The target is a bacterial GTP-dependent dephospho-CoA kinase.

Target sequence: MRKGEIDREGRLTLPDNLRPQLQQPMGLVLHGDMIEKSIEKNKQNFLITVGDVATKTLLDNGITPTLAIIDNKVERKPYTGLKKYRAQLAKSKKVTSGPGYISREAMQALKVRPFKGVIEVNGEEDLLALPAIAYAPLGSVVYYGQPPIAAWACGPILEGLVEIAVTDESKKNAQELLEQFL

Starting minibinder sequence: MSLKESLKHVIRSLKELIAFVKKAKDKGKDKDKDGAFDEEDAKEAKLYFNYLMRQYKQLLKLLNQ

The predicted pose of the binder on its target:
Amino acid sequence: MRKGEIDREGRLTLPDNLRPQLQQPMGLVLHGDMIEKSIEKNKQNFLITVGDVATKTLLDNGITPTLAIIDNKVERKPYTGLKKYRAQLAKSKKVTSGPGYISREAMQALKVRPFKGVIEVNGEEDLLALPAIAYAPLGSVVYYGQPPIAAWACGPILEGLVEIAVTDESKKNAQELLEQFL
Amino acid sequence: MSLKESLKHVIRSLKELIAFVKKAKDKGKDKDKDGAFDEEDAKEAKLYFNYLMRQYKQLLKLLNQ
Repeated sequence: MRKGEIDREGRLTLPDNLRPQLQQPMGLVLHGDMIEKSIEKNKQNFLITVGDVATKTLLDNGITPTLAIIDNKVERKPYTGLKKYRAQLAKSKKVTSGPGYISREAMQALKVRPFKGVIEVNGEEDLLALPAIAYAPLGSVVYYGQPPIAAWACGPILEGLVEIAVTDESKKNAQELLEQFL
Repeated sequence: MSLKESLKHVIRSLKELIAFVKKAKDKGKDKDKDGAFDEEDAKEAKLYFNYLMRQYKQLLKLLNQ
């Protein structure tokens, strides 16, 4: 791929050298009872979930995300954990994005106002945490799942739910990361 | 995960990060070796340190409750 060039479909492609940085969580990794406490603390905020497990976690706690980004898969297999919430998630905008890129279609969906609803992704939704942070209203909270990383060069990262407050700083960081996509 | 186990994770992982940075800097002083502590190693170490600091700061808040 030519450096700095968006492909013909208007994609933002994740460069290999950025991948290790994105494996690190962008916010506080919550475990156990801290998850419930965070959700209760933030329940009046605009809440954005990226991933089916994060979405299920809020719904299991009685909180409907303002915006949910899902793909109905966990680890590349169909995920049925959201089945009992079908009515709450039924009206979705479908986009194609990933793996390894963010589509123009997905970027545009995250610019739609009001910033709410369900985005259903054909592909992989994990990279969409970046534009979600970048485009969300200030004061929003983004949640996404952190897989465990046991054998990373610096040390382990525990599995949990990542909590990211959307501030000027976190938006700037997300925008700077997106600018490094090819 | 309990508060005690979370604190142990942070402390152990900080020791590992310090050892990683020290080992990488020692390799950089040896001109006969590839794999000197490069700019990507520094970014990765900083990100991991930030992760550990976020986890540590939240543990301190819980201890103050």

All structures and outcomes here are computed rather than measured, and may not reflect real binding.

## Trial 1

Problem: Do the binder mutations E16K, L47M and Y51L make the predicted association with the target less stable?

Solution: Yes, it becomes less stable. Beforehand, E16 in helix 1 only grazes the target. In helix 2, L47 rests against target Q21 and Q24, while Y51 contacts target P25, V29 and I157 and hydrogen-bonds to the L158 backbone. Leucine cannot make that bond, but the variant has no reliable pose and no single mutation can be blamed.

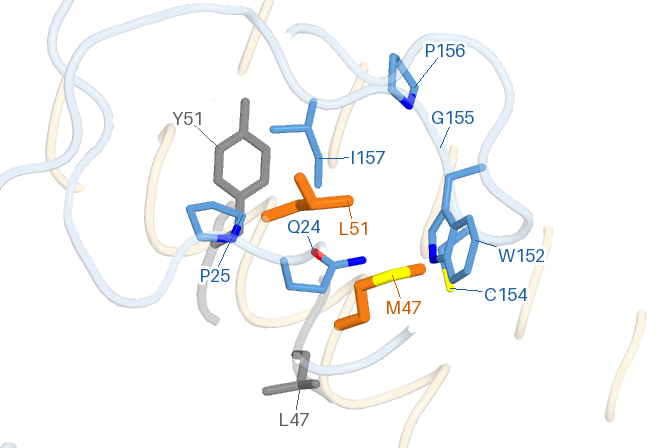
Y51L and L47M overlaid on the earlier pose, with old side chains gray, new ones orange and target residues, including Q24, P25 and I157, blue. Here and below, any dashes link polar atoms that lie close in one sampled model; the discussion ignores those that don't recur across predictions.

## Trial 2

Problem: Is the Y48V variant predicted to bind more tightly than the starting design?

Solution: No, about as tightly, so Y48 stays. This helix 2 tyrosine lies along target C154 to I157 and hydrogen-bonds to the P156 backbone, whereas valine meets only target W152. Binder F20 and E44 also lose contacts, while L3 gains one with target M34. The large ring seems dispensable here.

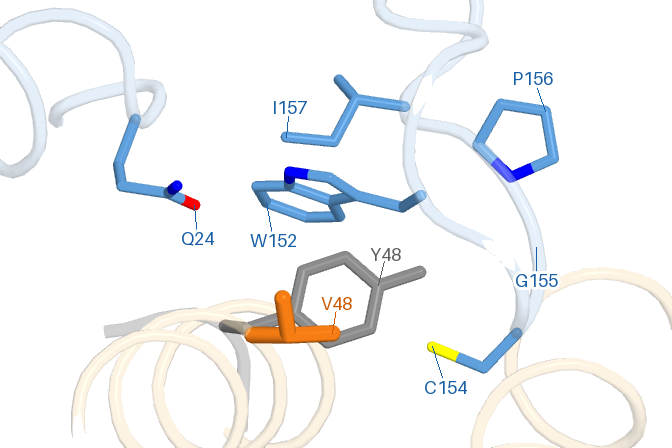
Y48V beside target Q24, W152 and C154 to I157.

## Trial 3

Problem: Does E16M improve or worsen predicted binding?

Solution: It worsens it. Binder E16 only skims target C154, G155 and P156, and the variant cannot be placed with confidence. Methionine removes a negative charge, but these faint contacts do not explain the loss.

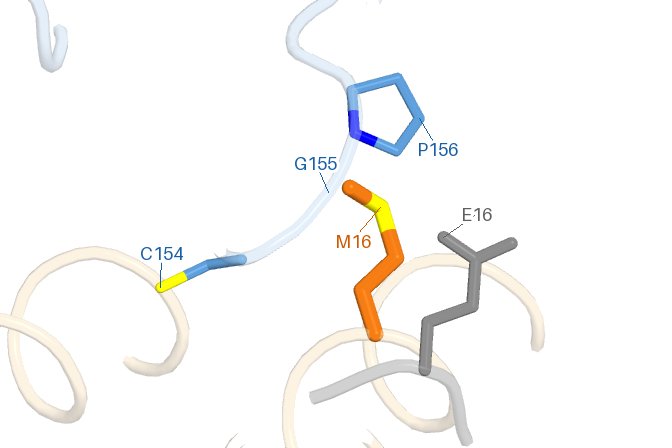
E16M overlaid on the earlier pose, near target C154, G155 and P156.

## Trial 4

Problem: Is L17Y expected to favour binding or disfavour it?

Solution: It favours predicted binding greatly and is carried forward. In helix 1, leucine sits against target C154, yet tyrosine hardly reaches it, and binder Y51 loses its contact with target V29. The contacts leave this gain unexplained.

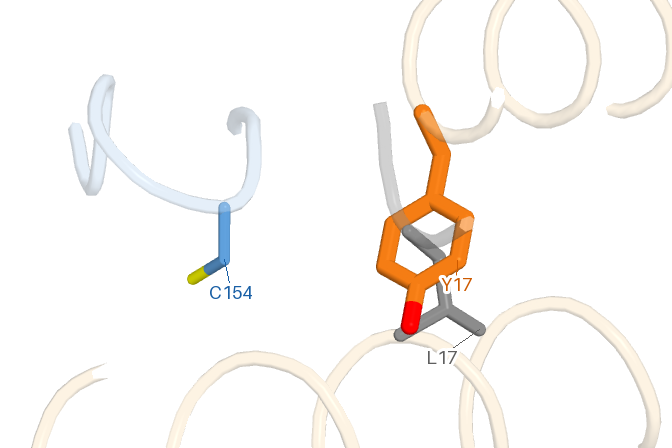
L17Y beside target C154.

## Trial 5

Problem: Do L3A and Y51F give better predicted affinity than the best design so far has?

Solution: No, far poorer. In helix 1, A3 settles against target M34, which L3 only brushes. Binder F51 keeps the contacts with target P25 and I157 and adds V29. No lost packing accounts for the drop; the missing tyrosine hydroxyl is a possible cause, though not isolated here.

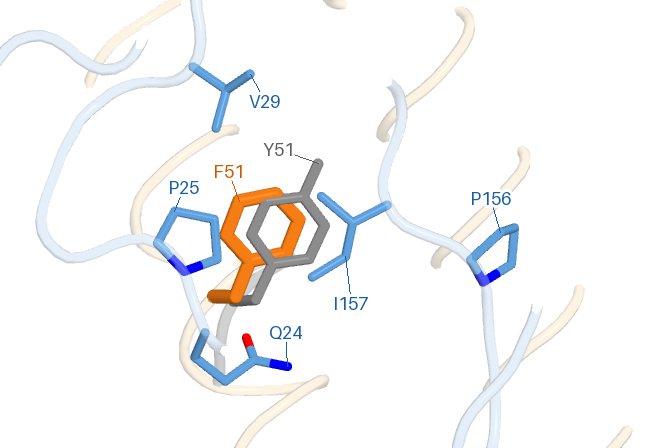
Y51F among target P25, V29 and I157.

## Trial 6

Problem: Would the S2D, F20L and Y51F variant be expected to bind better or worse than the best design so far?

Solution: Worse. Position 2, in the binder's opening loop, stays marginal, and F51 again meets target P25, V29 and I157. In helix 1, F20 covers target A153 and C154, while the smaller leucine makes no lasting contact. That lost packing may contribute, as may the missing hydroxyl.

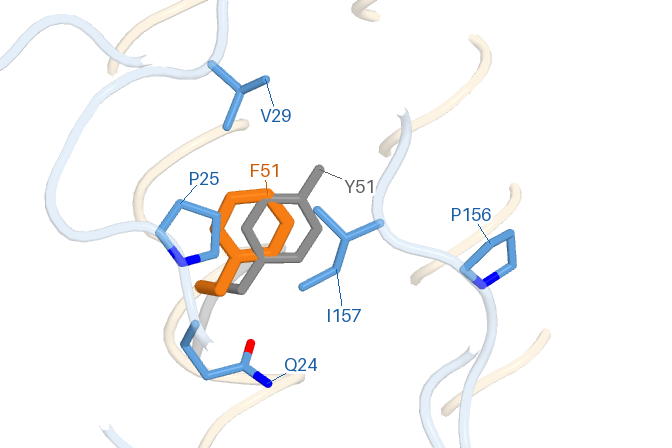
Y51F with target Q24, P25, V29, P156 and I157.

## Trial 7

Problem: Does M1F make the modelled association less stable?

Solution: No, stability is about the same, and M1 stays. At the binder's tip, either residue leans on target H31 and forms a backbone-to-backbone hydrogen bond with target D33. Such a bond needs no particular side chain, which may explain the tolerance.

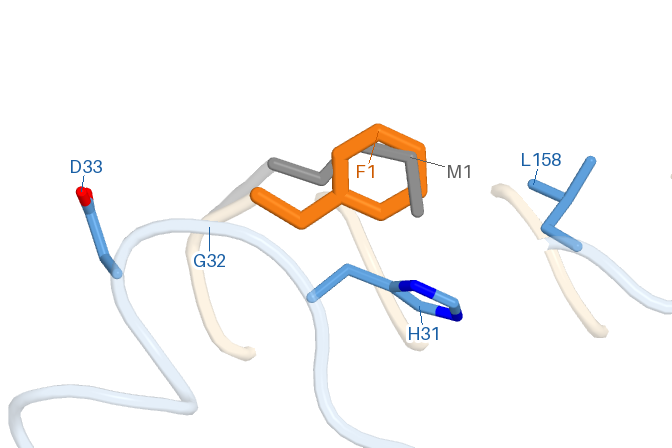
M1F near target H31, G32, D33 and L158.

## Trial 8

Problem: Is the S6W and Q58L variant predicted to bind more tightly than the best design so far?

Solution: Yes, more tightly, and both mutations are kept. In helix 1, S6 scarcely reaches the target, whereas tryptophan spans target H31, M34 and L158 and hydrogen-bonds to the V29 backbone. In helix 2, L58 retains glutamine's contact with target L28 and adds G27. Binder Y51 and Q55 gain bonds to the backbones of target L158 and G27, respectively, although Y48 and L59 lose some packing. More hydrophobic side chains plausibly suit this largely nonpolar patch, but the credit cannot be divided.

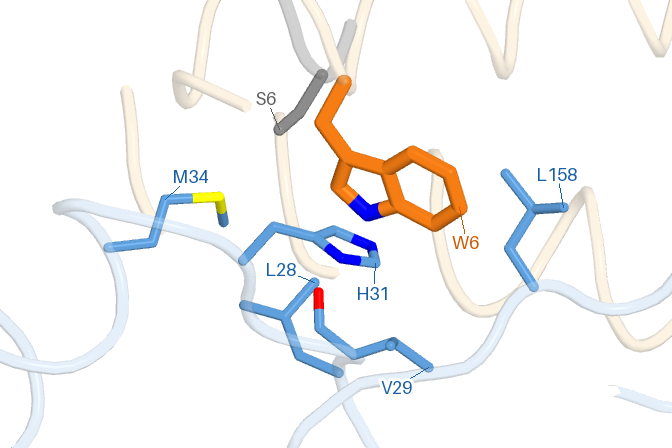
S6W among target V29, H31, M34 and L158.

## Trial 9

Problem: Do M1I and L59Q improve or worsen predicted binding?

Solution: They worsen it sharply. Beforehand, binder M1 touches target H31, and L59 in helix 2 rests on target L28; afterwards, no dependable pose emerges. Polar glutamine may be a poor partner for that leucine, but an effect of the branched isoleucine cannot be excluded.

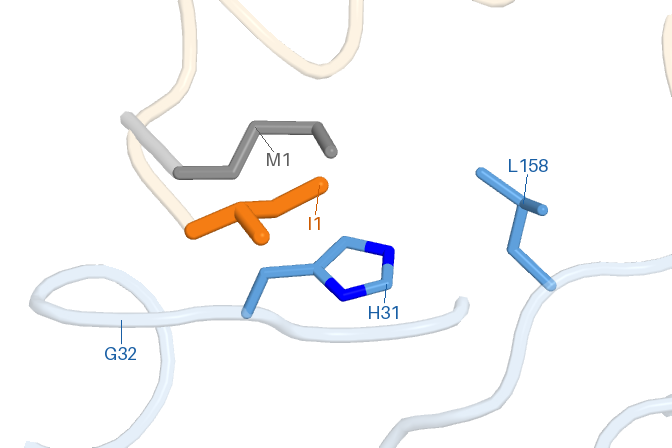
M1I overlaid on the earlier pose, near target H31, G32 and L158.

## Trial 10

Problem: Does Y51F on its own favour or disfavour modelled binding?

Solution: It strongly disfavours it. The ring still lies against target P25 and I157, but without the hydroxyl, the hydrogen bond to the target L158 backbone disappears. Binder W6 also loses contact with target L158, and binder E44 its bond to the target A153 backbone. The hydroxyl probably helps seat the binder, although this bond is absent from the design that trials 5 and 6 start from, so it may not be the whole explanation.

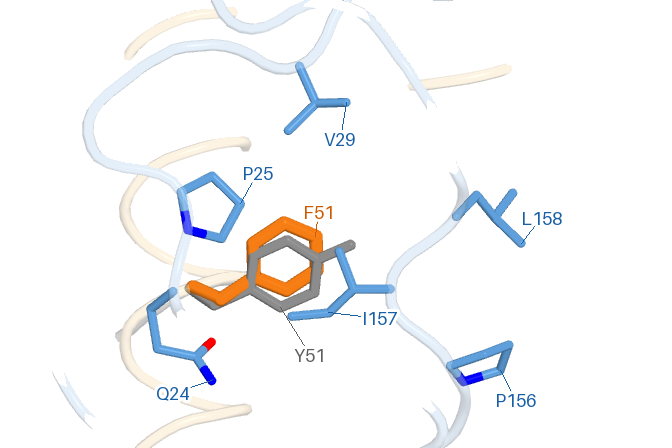
Y51F beside target P25, I157 and L158.

## Trial 11

Problem: Do R54Y and Q55D give better computed affinity than the best design so far has?

Solution: No, much poorer. Both original helix 2 residues hydrogen-bond to the target's backbone: binder R54 to P25, and binder Q55 to G27 and V29. The variant's placement is uncertain. Tyrosine lacks arginine's flexible reach and aspartate cannot donate hydrogen bonds, so either could disrupt this network.

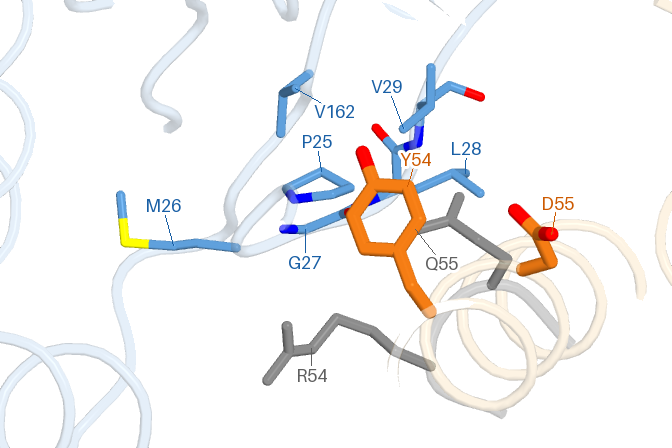
R54Y and Q55D overlaid on the earlier pose, along target P25 to V29.

## Trial 12

Problem: Would the W6N and Y17I variant be predicted to bind better or worse than the best design so far?

Solution: Worse. Binder N6 retains target M34 but gives up H31, L158 and the V29 backbone bond, and binder Y51 loses its hydrogen bond too. Binder I17 contacts target C154, as Y17 now does. The contacts point to the lost tryptophan, but trial 4 suggests that removing Y17 could also matter.

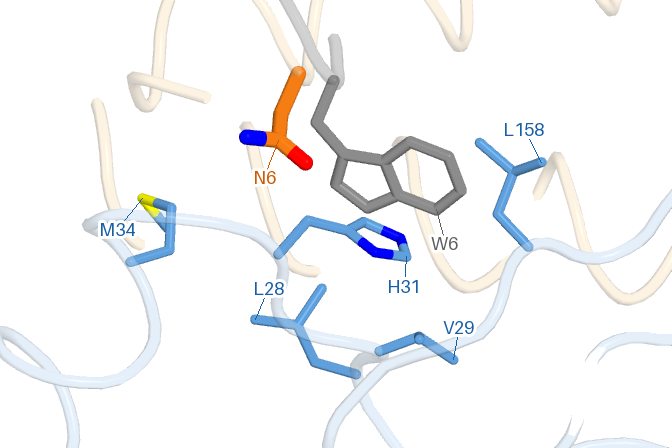
W6N among target V29, H31, M34 and L158.

## Trial 13

Problem: Do W6F, E44R and L58K make the predicted association less stable?

Solution: Yes, far less stable. Without a trustworthy pose, the reasons are conjecture. Phenylalanine cannot reproduce tryptophan's hydrogen bond to target V29. E44R reverses the charge of a helix 2 residue bonded to the target A153 backbone, and L58K puts a charge beside nonpolar target G27 and L28.

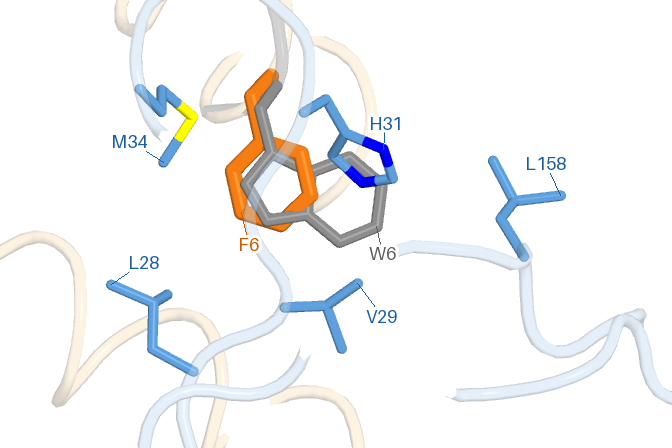
W6F overlaid on the earlier pose, near target V29, H31, M34 and L158.

## Trial 14

Problem: Is the L3A, N50D and Q55Y variant expected to bind more tightly than the best design so far?

Solution: No, much less tightly. Beforehand, binder L3 contacts target M34, N50 in helix 2 grazes target Q24, and binder Q55 bonds to target G27 and V29. Bulky tyrosine may not fit glutamine's place along that backbone, but the variant has no clear pose to confirm this.

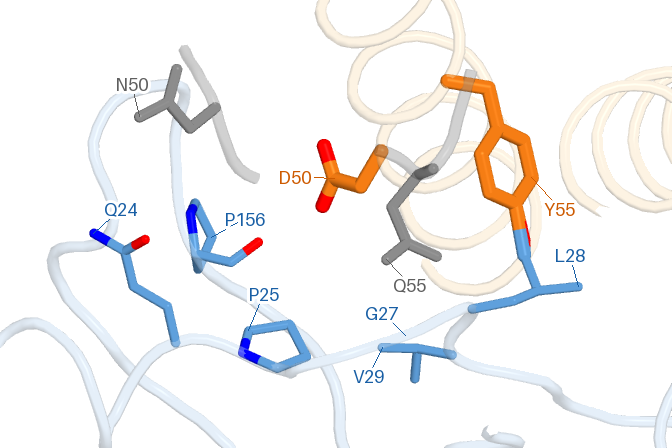
Q55Y and N50D near target Q24, G27, L28 and V29.

## Trial 15

Problem: Do S2E and Q55L improve or worsen modelled binding?

Solution: They worsen it greatly, leaving no convincing pose. Binder S2 only brushes target D33 and M34, although glutamate there might repel D33. Leucine approaches glutamine in size but lacks its amide. Together with trials 11 and 14, this suggests that Q55's hydrogen bonds matter, though none of these variants isolates it.

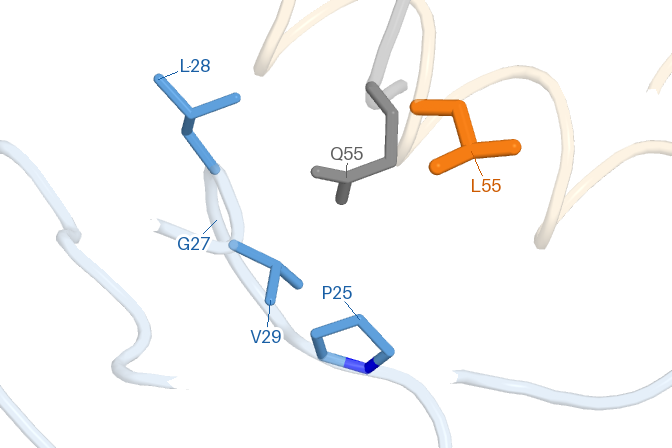
Q55L overlaid on the earlier pose, beside target G27, L28 and V29.

## Trial 16

Problem: Are L47I, Y51Q and Q55W predicted to favour binding or disfavour it?

Solution: They disfavour it heavily, and the variant cannot be positioned reliably. Isoleucine is a mild replacement for binder L47, which now lies against target P20 and W152. The likelier cause is replacing both Y51 and Q55, each of which combines packing with bonding to the target's backbone.

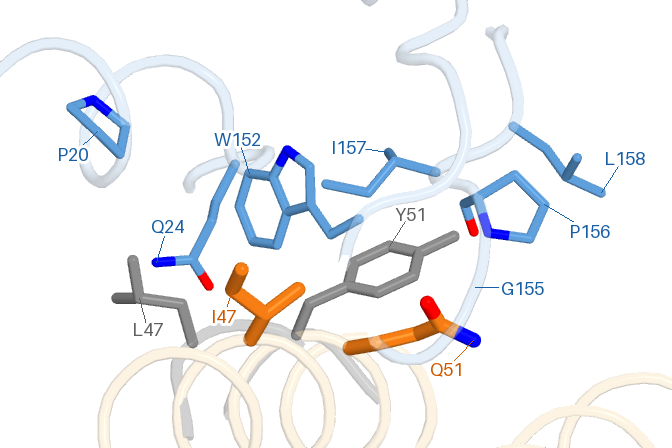
L47I and Y51Q overlaid on the earlier pose, near target P20, W152, I157 and L158.

## Trial 17

Problem: Do L3A, D41E and L47I give better predicted affinity than the best design so far has?

Solution: Yes, better, and all three are carried forward. Binder A3 keeps the contact with target M34, while I47 keeps target P20 and W152 and adds Q24. In helix 2, D41 skims target A153, but E41 has no stable contact. Binder E44 switches its hydrogen bond from target A153 to W152, binder A45 meets target C154, and binder Y48 loses its bond to target P156. Helix 2 may sit more snugly, but no one mutation earns the credit.

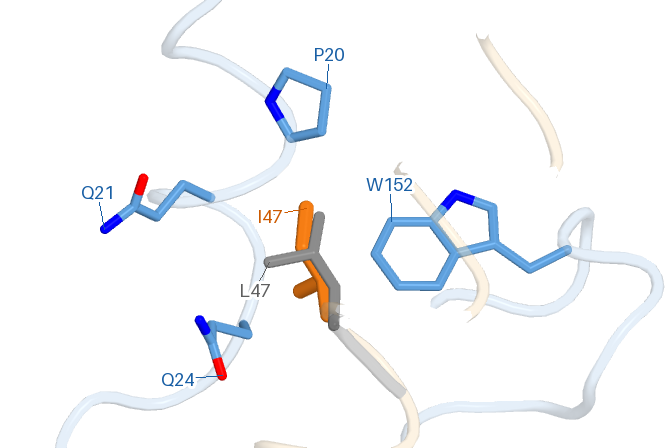
L47I among target P20, Q21, Q24 and W152.

## Trial 18

Problem: Would the H9E and I47L variant be expected to bind better or worse than the best design so far?

Solution: Neither; it is about the same and is not adopted. In helix 1, E9 loses histidine's contact with target L158, while L47 in helix 2 trades target Q24 for Q21. Binder E44 and A45 lose their new interactions, but binder M1 regains its backbone bond with target D33. These shifts may be minor or may offset each other.

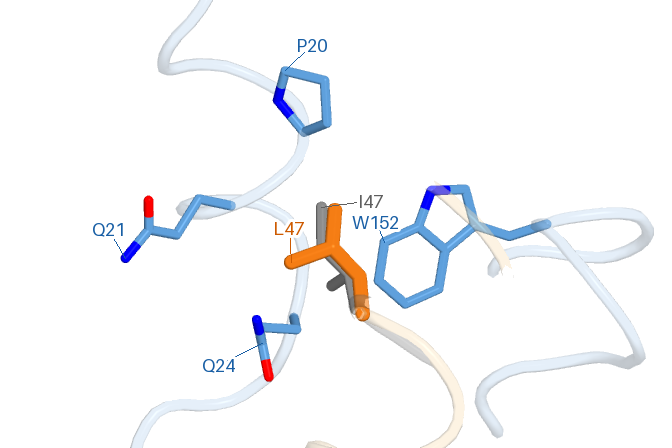
I47L beside target P20, Q21, Q24 and W152.

## What this target wants

The best design overall comes from trial 17 and carries L3A, S6W, L17Y, D41E, L47I and Q58L. It is predicted to bind far better than the start, with a confidently modelled interface.

Final sequence: MSAKEWLKHVIRSLKEYIAFVKKAKDKGKDKDKDGAFDEEEAKEAKIYFNYLMRQYKLLLKLLNQ

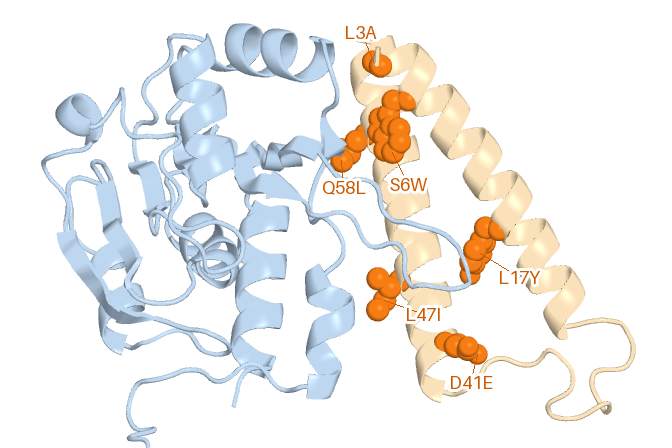
The final complex, with the target pale blue, the binder pale orange and side chains that differ from the start as orange spheres.

The predictions favour side chains that cover nonpolar surface while hydrogen-bonding to the target's backbone. On binder helix 2, that means tyrosine at 51, bonded to target L158, and probably arginine at 54 and glutamine at 55, bonded along target P25 to V29. Aliphatic residues flank them: isoleucine or leucine at 47 against target P20 and W152, and leucines at 58 and 59 against target L28.

On helix 1, the predictions favour tryptophan at 6, introduced together with L58, which bonds to target V29 and covers H31, M34 and L158. Tyrosine at 17 gives a large gain on its own, for reasons the contacts do not reveal. Binder positions 1 and 48 tolerate phenylalanine and valine, respectively, where tested.

The clearest mutations to avoid are Y51F and E16M, each unfavourable alone. Replacing Q55, shrinking W6, or putting polar residues at 58 or 59 also accompanies poorer predicted binding, although that evidence comes only from combined mutations.